Side-chain edits in a minibinder against a thioesterase domain-containing protein

The starting design was a 74-residue minibinder that laid its first and third helices across several strands and an adjoining loop of the target, a thioesterase domain-containing protein. All structures and binding effects described here were computed, and none was measured in a laboratory.

Target sequence: MDTHSADDSAVPPGWRKRALPGFAGLIGPLWVRKEDDGWAYGLLTTADHLNPAGVVHGGLLTALLDHGISAIAWEALGRRACVTVQLDTHFLAATREGQFLQVRGRVARATSSLVFMQGELSADGEVVATAVAVLKQVGPPRKTGGESAAGGPAAGKPAAGTPAE

Starting design: LTPMDLELVRAALRLIRRHVDKGYGDPERVAEFRRLEALFAAGRVTPADASAAYELATELVEEAFAAGDTDFFH

Backbone model:
């Protein structure tokens, strides 16, 4: 079995693959699906995502949550550039190689310049991690809405355009 | 408030405290922070208190950003 090539048949119907540069590409490919109430972001886990104990690394889950939450905020807020100020992740269950992880979230509150986000990461219909994020809006909207290529910070402007860490 | 809503208020209060600890916020804002922190600790945060926390966090982040303080983005 080729450990560098995920079996795409494990991805549910309606998801589209996104080959992104940088860290998203390294952990990826990522998947996206437009849903009635927003975007969902997915990742099919492989052996490269495991910790030494053989379960999916918590840092991988955090990276996926950060990407998905930032992309959901970006789409919901008129594709305005944001930077992460705070990300709190709670791990609820272990995940394994070969699972299709899905991130969903919502803008819980937006003020004049902060966006308070909530997000959930699921595997096989079970929530396995949650996150709360605070993002700072740093630029004007670039488009008036509508669907474009990949959602999220990497689609035209990285979320880390201002170094945060 | 739902458990997730309380997590959002907790996140806001943590952000406020980080800024107050660095000296941001006039005395009125610091007093508001103490009030909200006490209500949160007592389990008595209302939706209006949650909104106050979000707005105070915004004000302090804007103050720090205007001062060019990048410590909060590391």

On binder helix 1, Met4 rested against target Gln118, Leu8 against Ala108 and Val132, Ala12 against Phe116, and Leu15 against Val85. The backbone of Ala11 hydrogen-bonded to target Gln86, and Arg14 formed a salt bridge with Asp88.

On helix 3, Tyr54 lay against target Arg109 and Phe116, while Glu55 paired with that arginine. Thr58 and Glu62 hydrogen-bonded to the target loop at Thr111 and Ser113 respectively, and Thr58 and Val61 touched target Leu114. Binder Val61, Glu62, Phe65 and the loop residue Phe73 gathered around target Lys136.

The first design, M4W+R18Q in helix 1, was predicted to bind about as well as the start. Where Met4 had met only target Gln118, the broad tryptophan ring also covered Gly119, Glu120, Thr130 and Val132. Gln18 gave up the arginine's faint contact with target Val85 and Gln86, and binder Glu62 lost its salt bridge. The wider footprint brought no net gain, so the start remained the current lead.

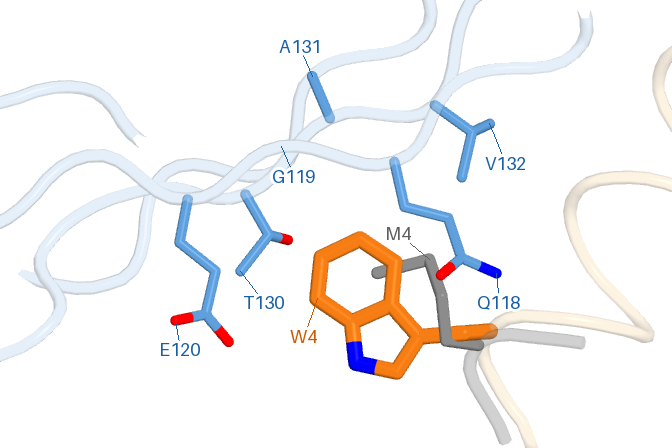
M4W is shown with target Gln118, Glu120, Thr130 and Val132, with the old side chain in gray, the new one in orange and target residues in blue. The close-ups each come from a single predicted structure, whose polar contacts are dashed; the text counts only contacts that most of the models share.

L15I+T58Y, with an edit in each contacting helix, was predicted to be neutral. Ile15 kept target Val85 and added Gln86 and Val134. Tyr58 lay against target Thr111, Ser112 and Leu114 but lacked the threonine's hydrogen bond to Thr111. Neither edit was kept.

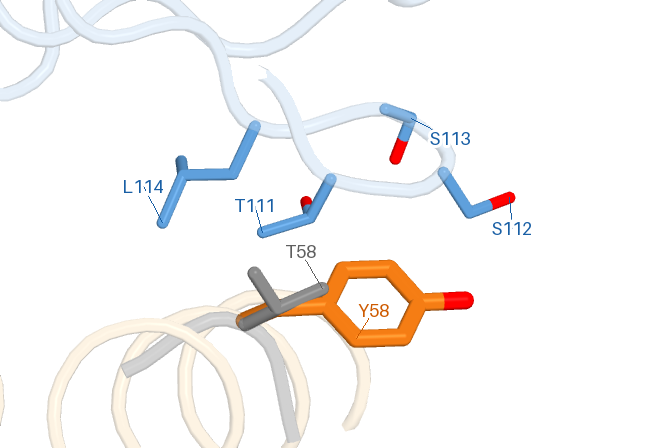
T58Y is shown beside target Thr111, Ser112, Ser113 and Leu114.

T58Y alone gave a poorer predicted binder than the current lead. The ring again added contact with target Ser112 at the cost of the bond to Thr111, which suggests that a hydroxyl held close to the helix suited this loop better than a bulky aromatic. By comparison, L15I may have offset the penalty in the previous design.

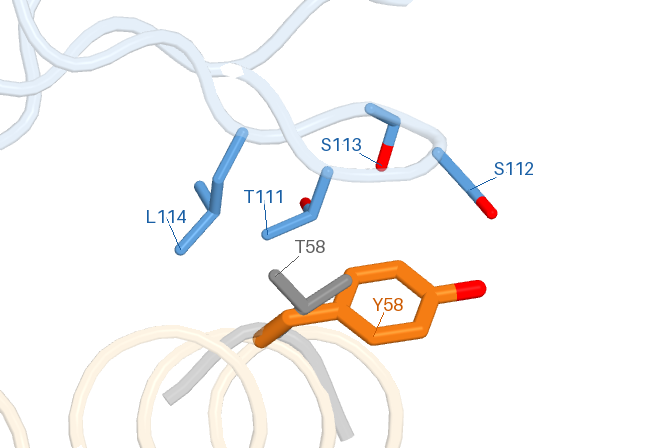
The single edit T58Y is shown with target residues Thr111 through Leu114.

With L8K in helix 1, predicted binding was much weaker. Leucine had touched both Ala108 and Val132 on the target strands, whereas lysine retained only Ala108. Placing a charge on this nonpolar patch, with no acidic partner to repay the loss of water, was probably costly.

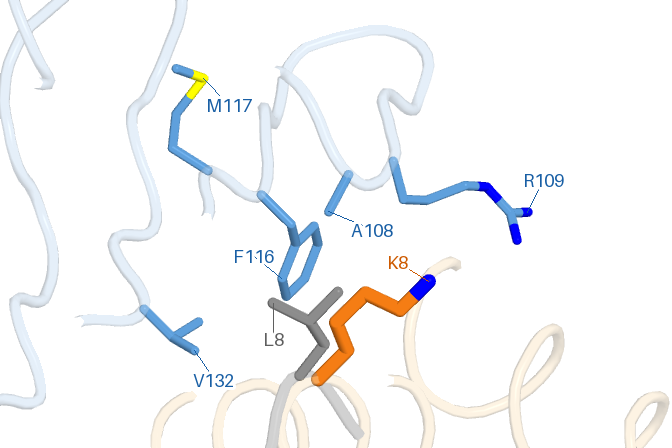
L8K is shown among target Ala108, Arg109, Phe116, Met117 and Val132.

L15W left predicted binding about the same. Despite its size, tryptophan reached only target Val85, as leucine had. Binder Met4 and Asp5 gained hydrogen bonds to target Gln118, while Ala11 lost its bond to Gln86, Thr58 its contact with Leu114, and Glu62 its salt bridge. These shifts may have cancelled out.

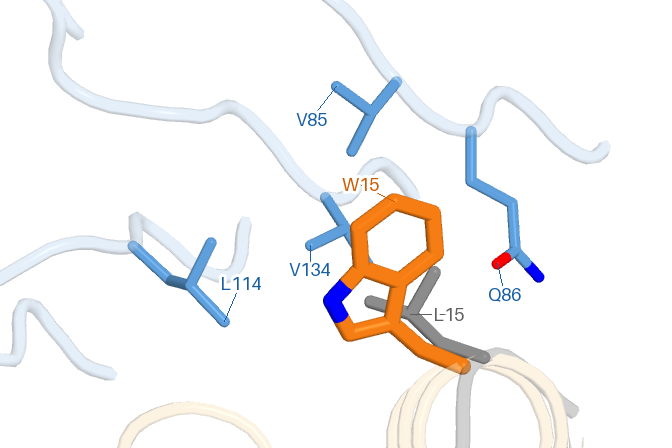
L15W is shown near target Val85, Gln86, Leu114 and Val134.

A57K, in helix 3, was predicted to be strongly deleterious. The alanine had only grazed target Leu114 and Phe116. The lysine design could not be placed reliably on the target, so its contacts cannot explain the result, although a long, charged chain may simply not have fitted beside those hydrophobic residues.

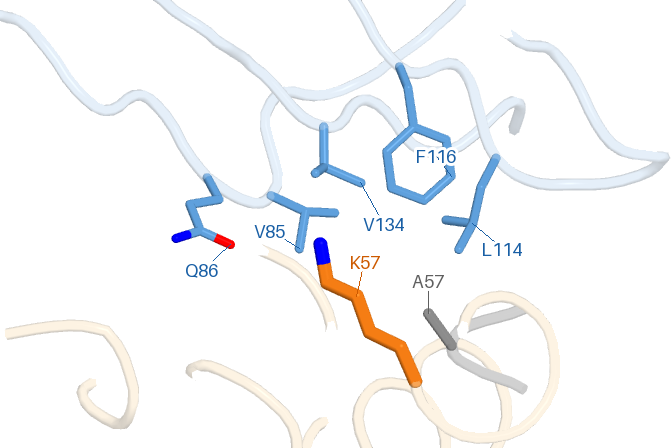
A57K is shown with target Val85, Leu114, Phe116 and Val134.

The R14P+Y54E design was predicted to bind worse. Pro14 lost the salt bridge to target Asp88 and merely brushed Gln86, and proline also tends to disrupt a helix. Glu54 preserved the tyrosine's contacts with target Arg109 and Phe116 and added a salt bridge to the arginine, though it offered less nonpolar surface. Either edit could have been responsible.

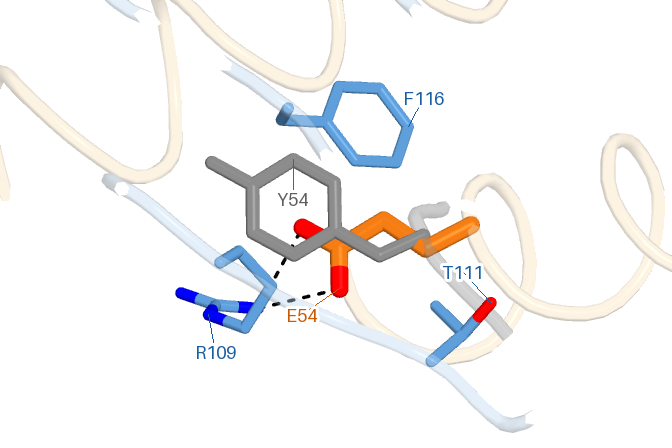
Y54E is shown beside target Arg109, Thr111 and Phe116.

The R18Y design was predicted to bind better, and it became the current lead. Arg18 had skimmed target Val85 and Gln86 from helix 1, and the tyrosine made no lasting contact with the target, so direct contacts did not explain the gain. Elsewhere, binder Asp5 gained a hydrogen bond to target Gln118, Glu7 reached Val132 and Leu8 reached Phe116, while Glu62 lost its salt bridge. The helix may have settled differently, though similar contacts had appeared in designs that did not improve.

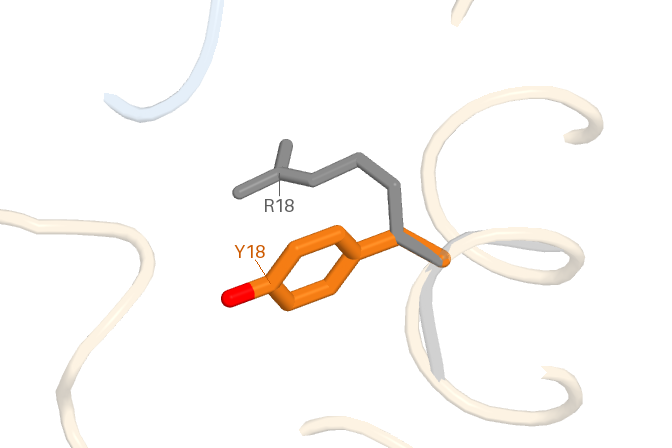
R18Y is shown with the old binder laid onto the new pose, and no target residue is near enough to be drawn.

F73M, made with Tyr18 now in place, had little effect on predicted binding. From the binder's terminal loop, phenylalanine had spanned target Val83, Val85 and Lys136, whereas methionine held only Val83. The ring's extra reach apparently contributed little.

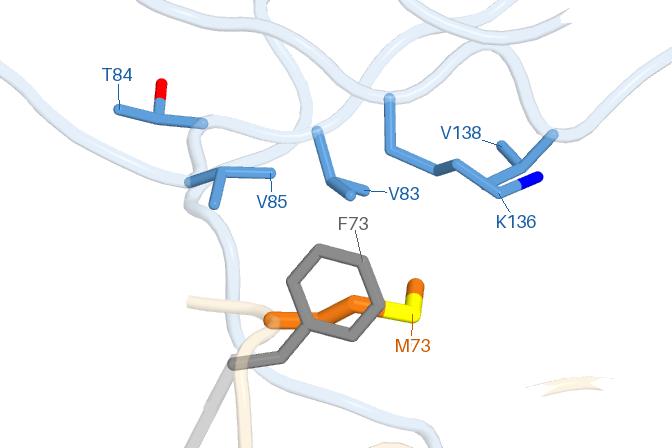
F73M is shown with target Val83, Val85 and Lys136.

Next door in that loop, F72V was predicted to be neutral. Valine touched target Val85 just as phenylalanine had, so a smaller hydrophobic group seemed sufficient. Binder Phe65 also slipped off target Lys136 without evident cost. Neither loop edit was carried forward.

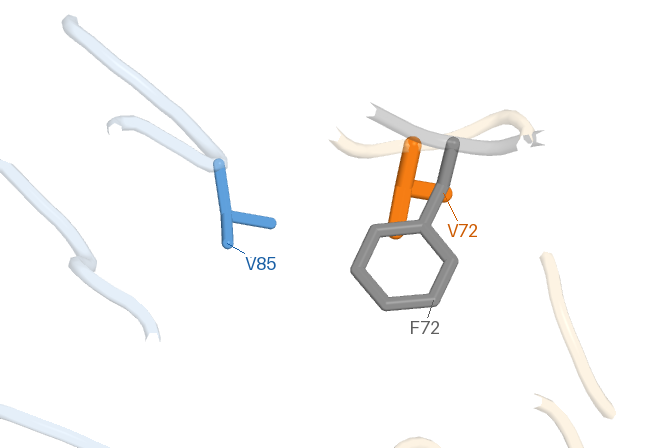
F72V is shown next to target Val85.

T58Y, repeated on the Tyr18 background, made predicted binding much weaker than that of the current lead. The hydrogen bond to target Thr111 disappeared again. Binder Glu62 also lost its hydrogen bond to target Ser112 and its contact with Ser113, although it regained the salt bridge to Lys136. Wider disturbance along the target loop may account for the larger penalty.

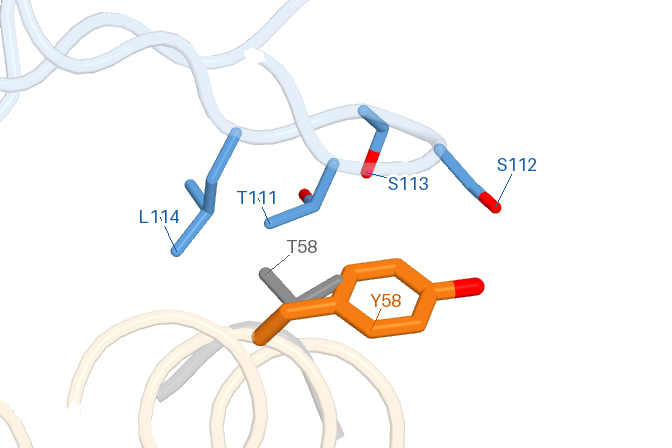
T58Y is shown against target Thr111, Ser112, Ser113 and Leu114.

A57S was predicted to bind much like the current lead and was not kept. Serine, like alanine, sat at the edge of contact with target Leu114 and Phe116, and binder Phe65 lost touch with Lys136. Taken with the lysine result, this suggested that position 57 could accept some polarity if the side chain stayed small and uncharged.

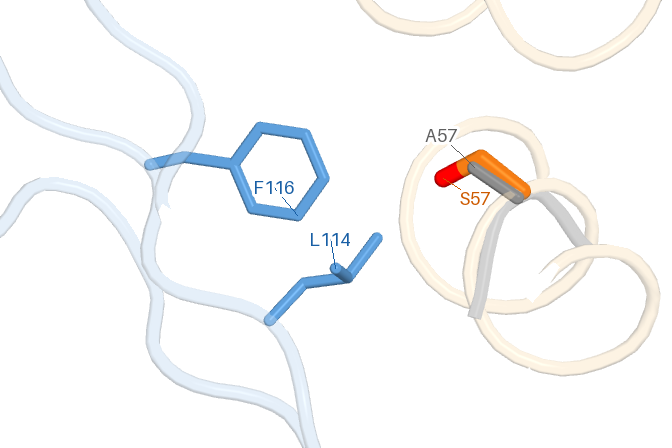
A57S is shown near target Leu114 and Phe116.

L15V+F65E gave a better predicted binder, and both edits joined R18Y in the current lead. On helix 1, Val15 sat against target Val134 where leucine had met Val85. On helix 3, Glu65 replaced the phenylalanine's packing against target Lys136 with a salt bridge. Binder Thr58 also gained contact with Ser113, while Phe73 left Val83. An acid is a natural partner for lysine, and a compact valine may have fitted the strands well, but neither edit was tested alone.

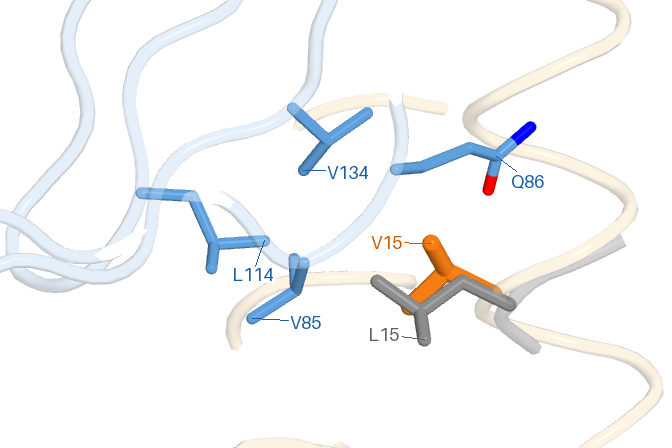
L15V is shown with target Val85, Gln86, Leu114 and Val134.

With E7G+L8F in helix 1, the design was predicted to bind far worse. Gly7 all but lost the glutamate's contact with target Val132. Phe8 kept the leucine's partners, by now Phe116, Met117, Gln118 and Val132, and added Ala108, but binder Met4 and Asp5 lost their hydrogen bonds to Gln118. The ring may have wedged the helix away, or glycine may have loosened it, and this design could not separate the two.

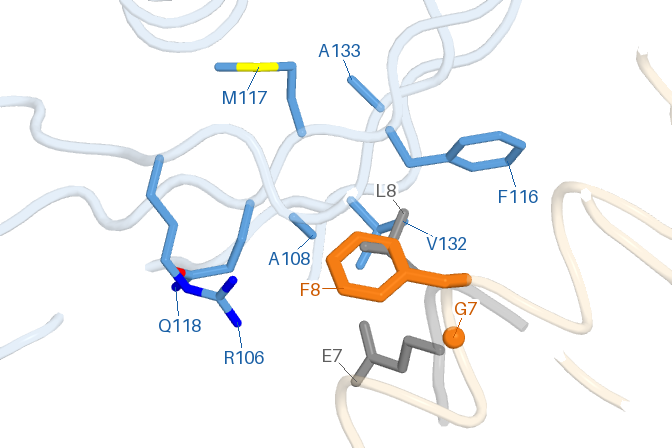
E7G+L8F is shown among target Ala108, Phe116, Met117, Gln118 and Val132.

Predicted binding was essentially unchanged by A12T. Ala12 only brushed target Phe116 in the current lead, and the larger threonine made fuller contact. Binder Glu7 and Val15 gained contacts, while Leu8 lost target Met117 and Thr58 lost Ser113. There seemed to be room for threonine but no advantage to it.

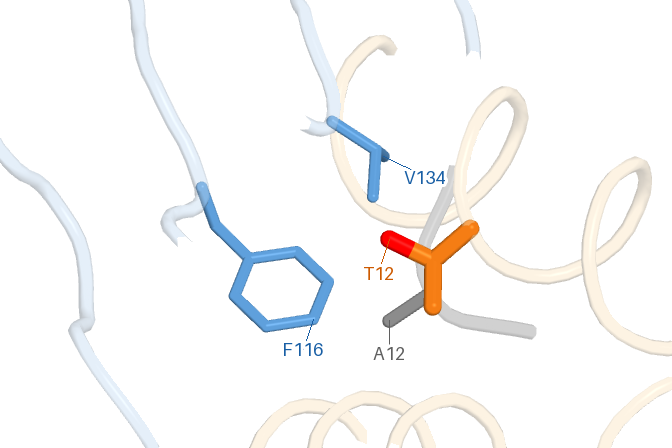
A12T is shown beside target Phe116 and Val134.

R14K+H19L, farther along helix 1, was predicted to be neutral. Lysine preserved the arginine's contact with target Gln86 and its salt bridge to Asp88, consistent with either positive side chain serving there. Position 19 had no persistent contact with the target as histidine or as leucine.

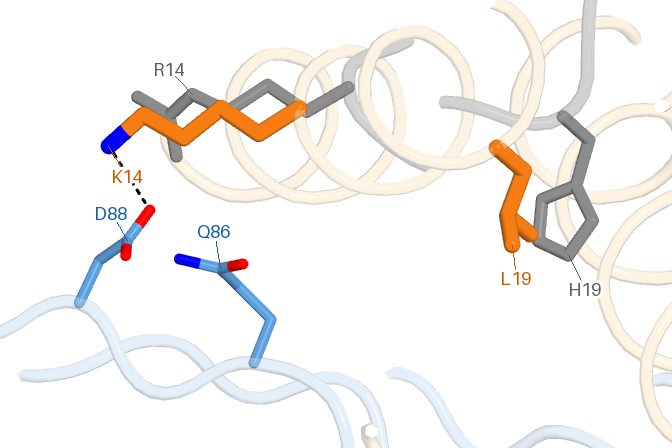
R14K+H19L is shown with target Gln86 and Asp88.

The E7D design was predicted to bind about as well as the current lead. Aspartate kept the negative charge and still reached target Val132, so the extra length of glutamate appeared unnecessary.

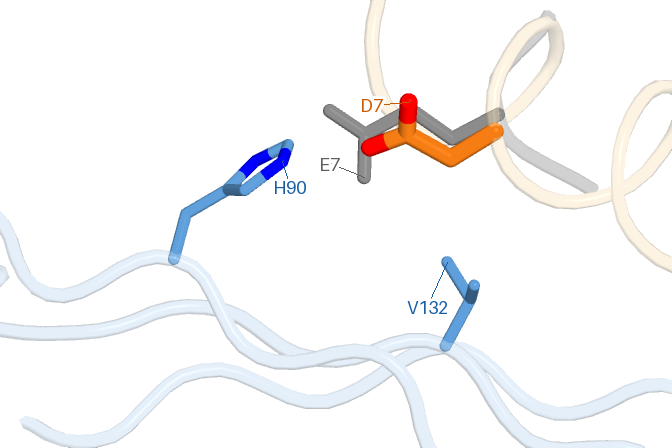
E7D is shown near target His90 and Val132.

E7W made no appreciable difference to predicted binding. Tryptophan retained target Val132 and extended to His90. Since a small acid and a large aromatic fared alike, position 7 probably depended little on charge or added bulk.

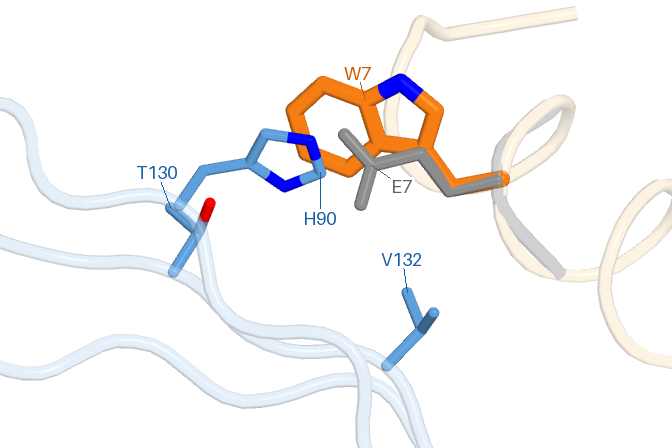
E7W is shown with target His90, Thr130 and Val132, with the old binder laid onto the new pose.

L8M was predicted to bind worse than the current lead. Methionine maintained contact with target Phe116, Met117 and Val132 but lost Gln118. Hydrophobicity alone therefore seemed insufficient, and the branched shape of leucine probably filled this site better than a flexible, unbranched chain.

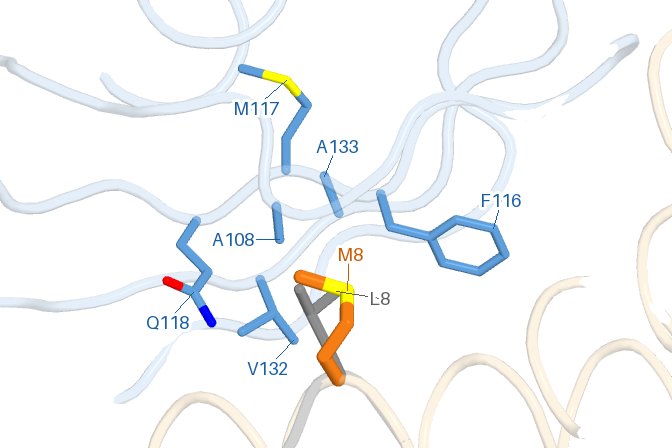
L8M is shown among target Phe116, Met117, Gln118 and Val132.

The best design overall carried L15V+R18Y+F65E. It was predicted to bind far better than the start, and its interface was modelled with confidence.

Final design: LTPMDLELVRAALRVIRYHVDKGYGDPERVAEFRRLEALFAAGRVTPADASAAYELATELVEEAEAAGDTDFFH

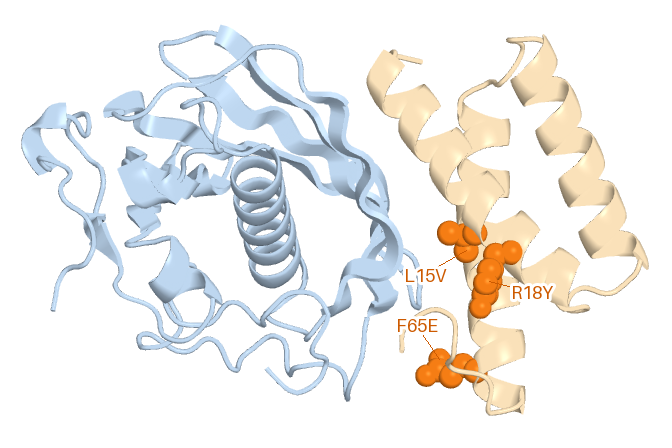
The whole final complex is shown with the target in pale blue, the binder in pale orange and the side chains of L15V+R18Y+F65E as orange spheres.

Along the target strands, the predictions favored a closely fitted helix 1. Binder position 8 did best as leucine, lying against target Phe116, Met117, Gln118 and Val132. Nearby, binder Met4 and Asp5 hydrogen-bonded to Gln118, and Asp5 paired with target Arg106. Either arginine or lysine at position 14 could pair with target Asp88. Tyrosine was favored at position 18, apparently for indirect reasons.

On helix 3, the predictions favored a small residue at position 57 and threonine at 58, which bonded to target Thr111 while binder Glu62 bonded to Ser112 and Ser113. Binder Ser51, Tyr54 and Glu55 surrounded target Arg109, though their separate contributions were not tested. Glutamate at position 65, facing target Lys136, was favored in combination with valine at 15, facing Val134.

The predictions argued against lysine or methionine at binder position 8, lysine at 57 and tyrosine at 58, as well as the pairs E7G+L8F and R14P+Y54E. Tryptophan at 4, 7 or 15 appeared only in designs with no predicted gain, and the loop phenylalanines at 72 and 73 could each be made smaller. Overall, predicted binding to this target favored well-fitted aliphatic side chains on the strands, intact hydrogen bonds along the loop and complementary charges over added bulk.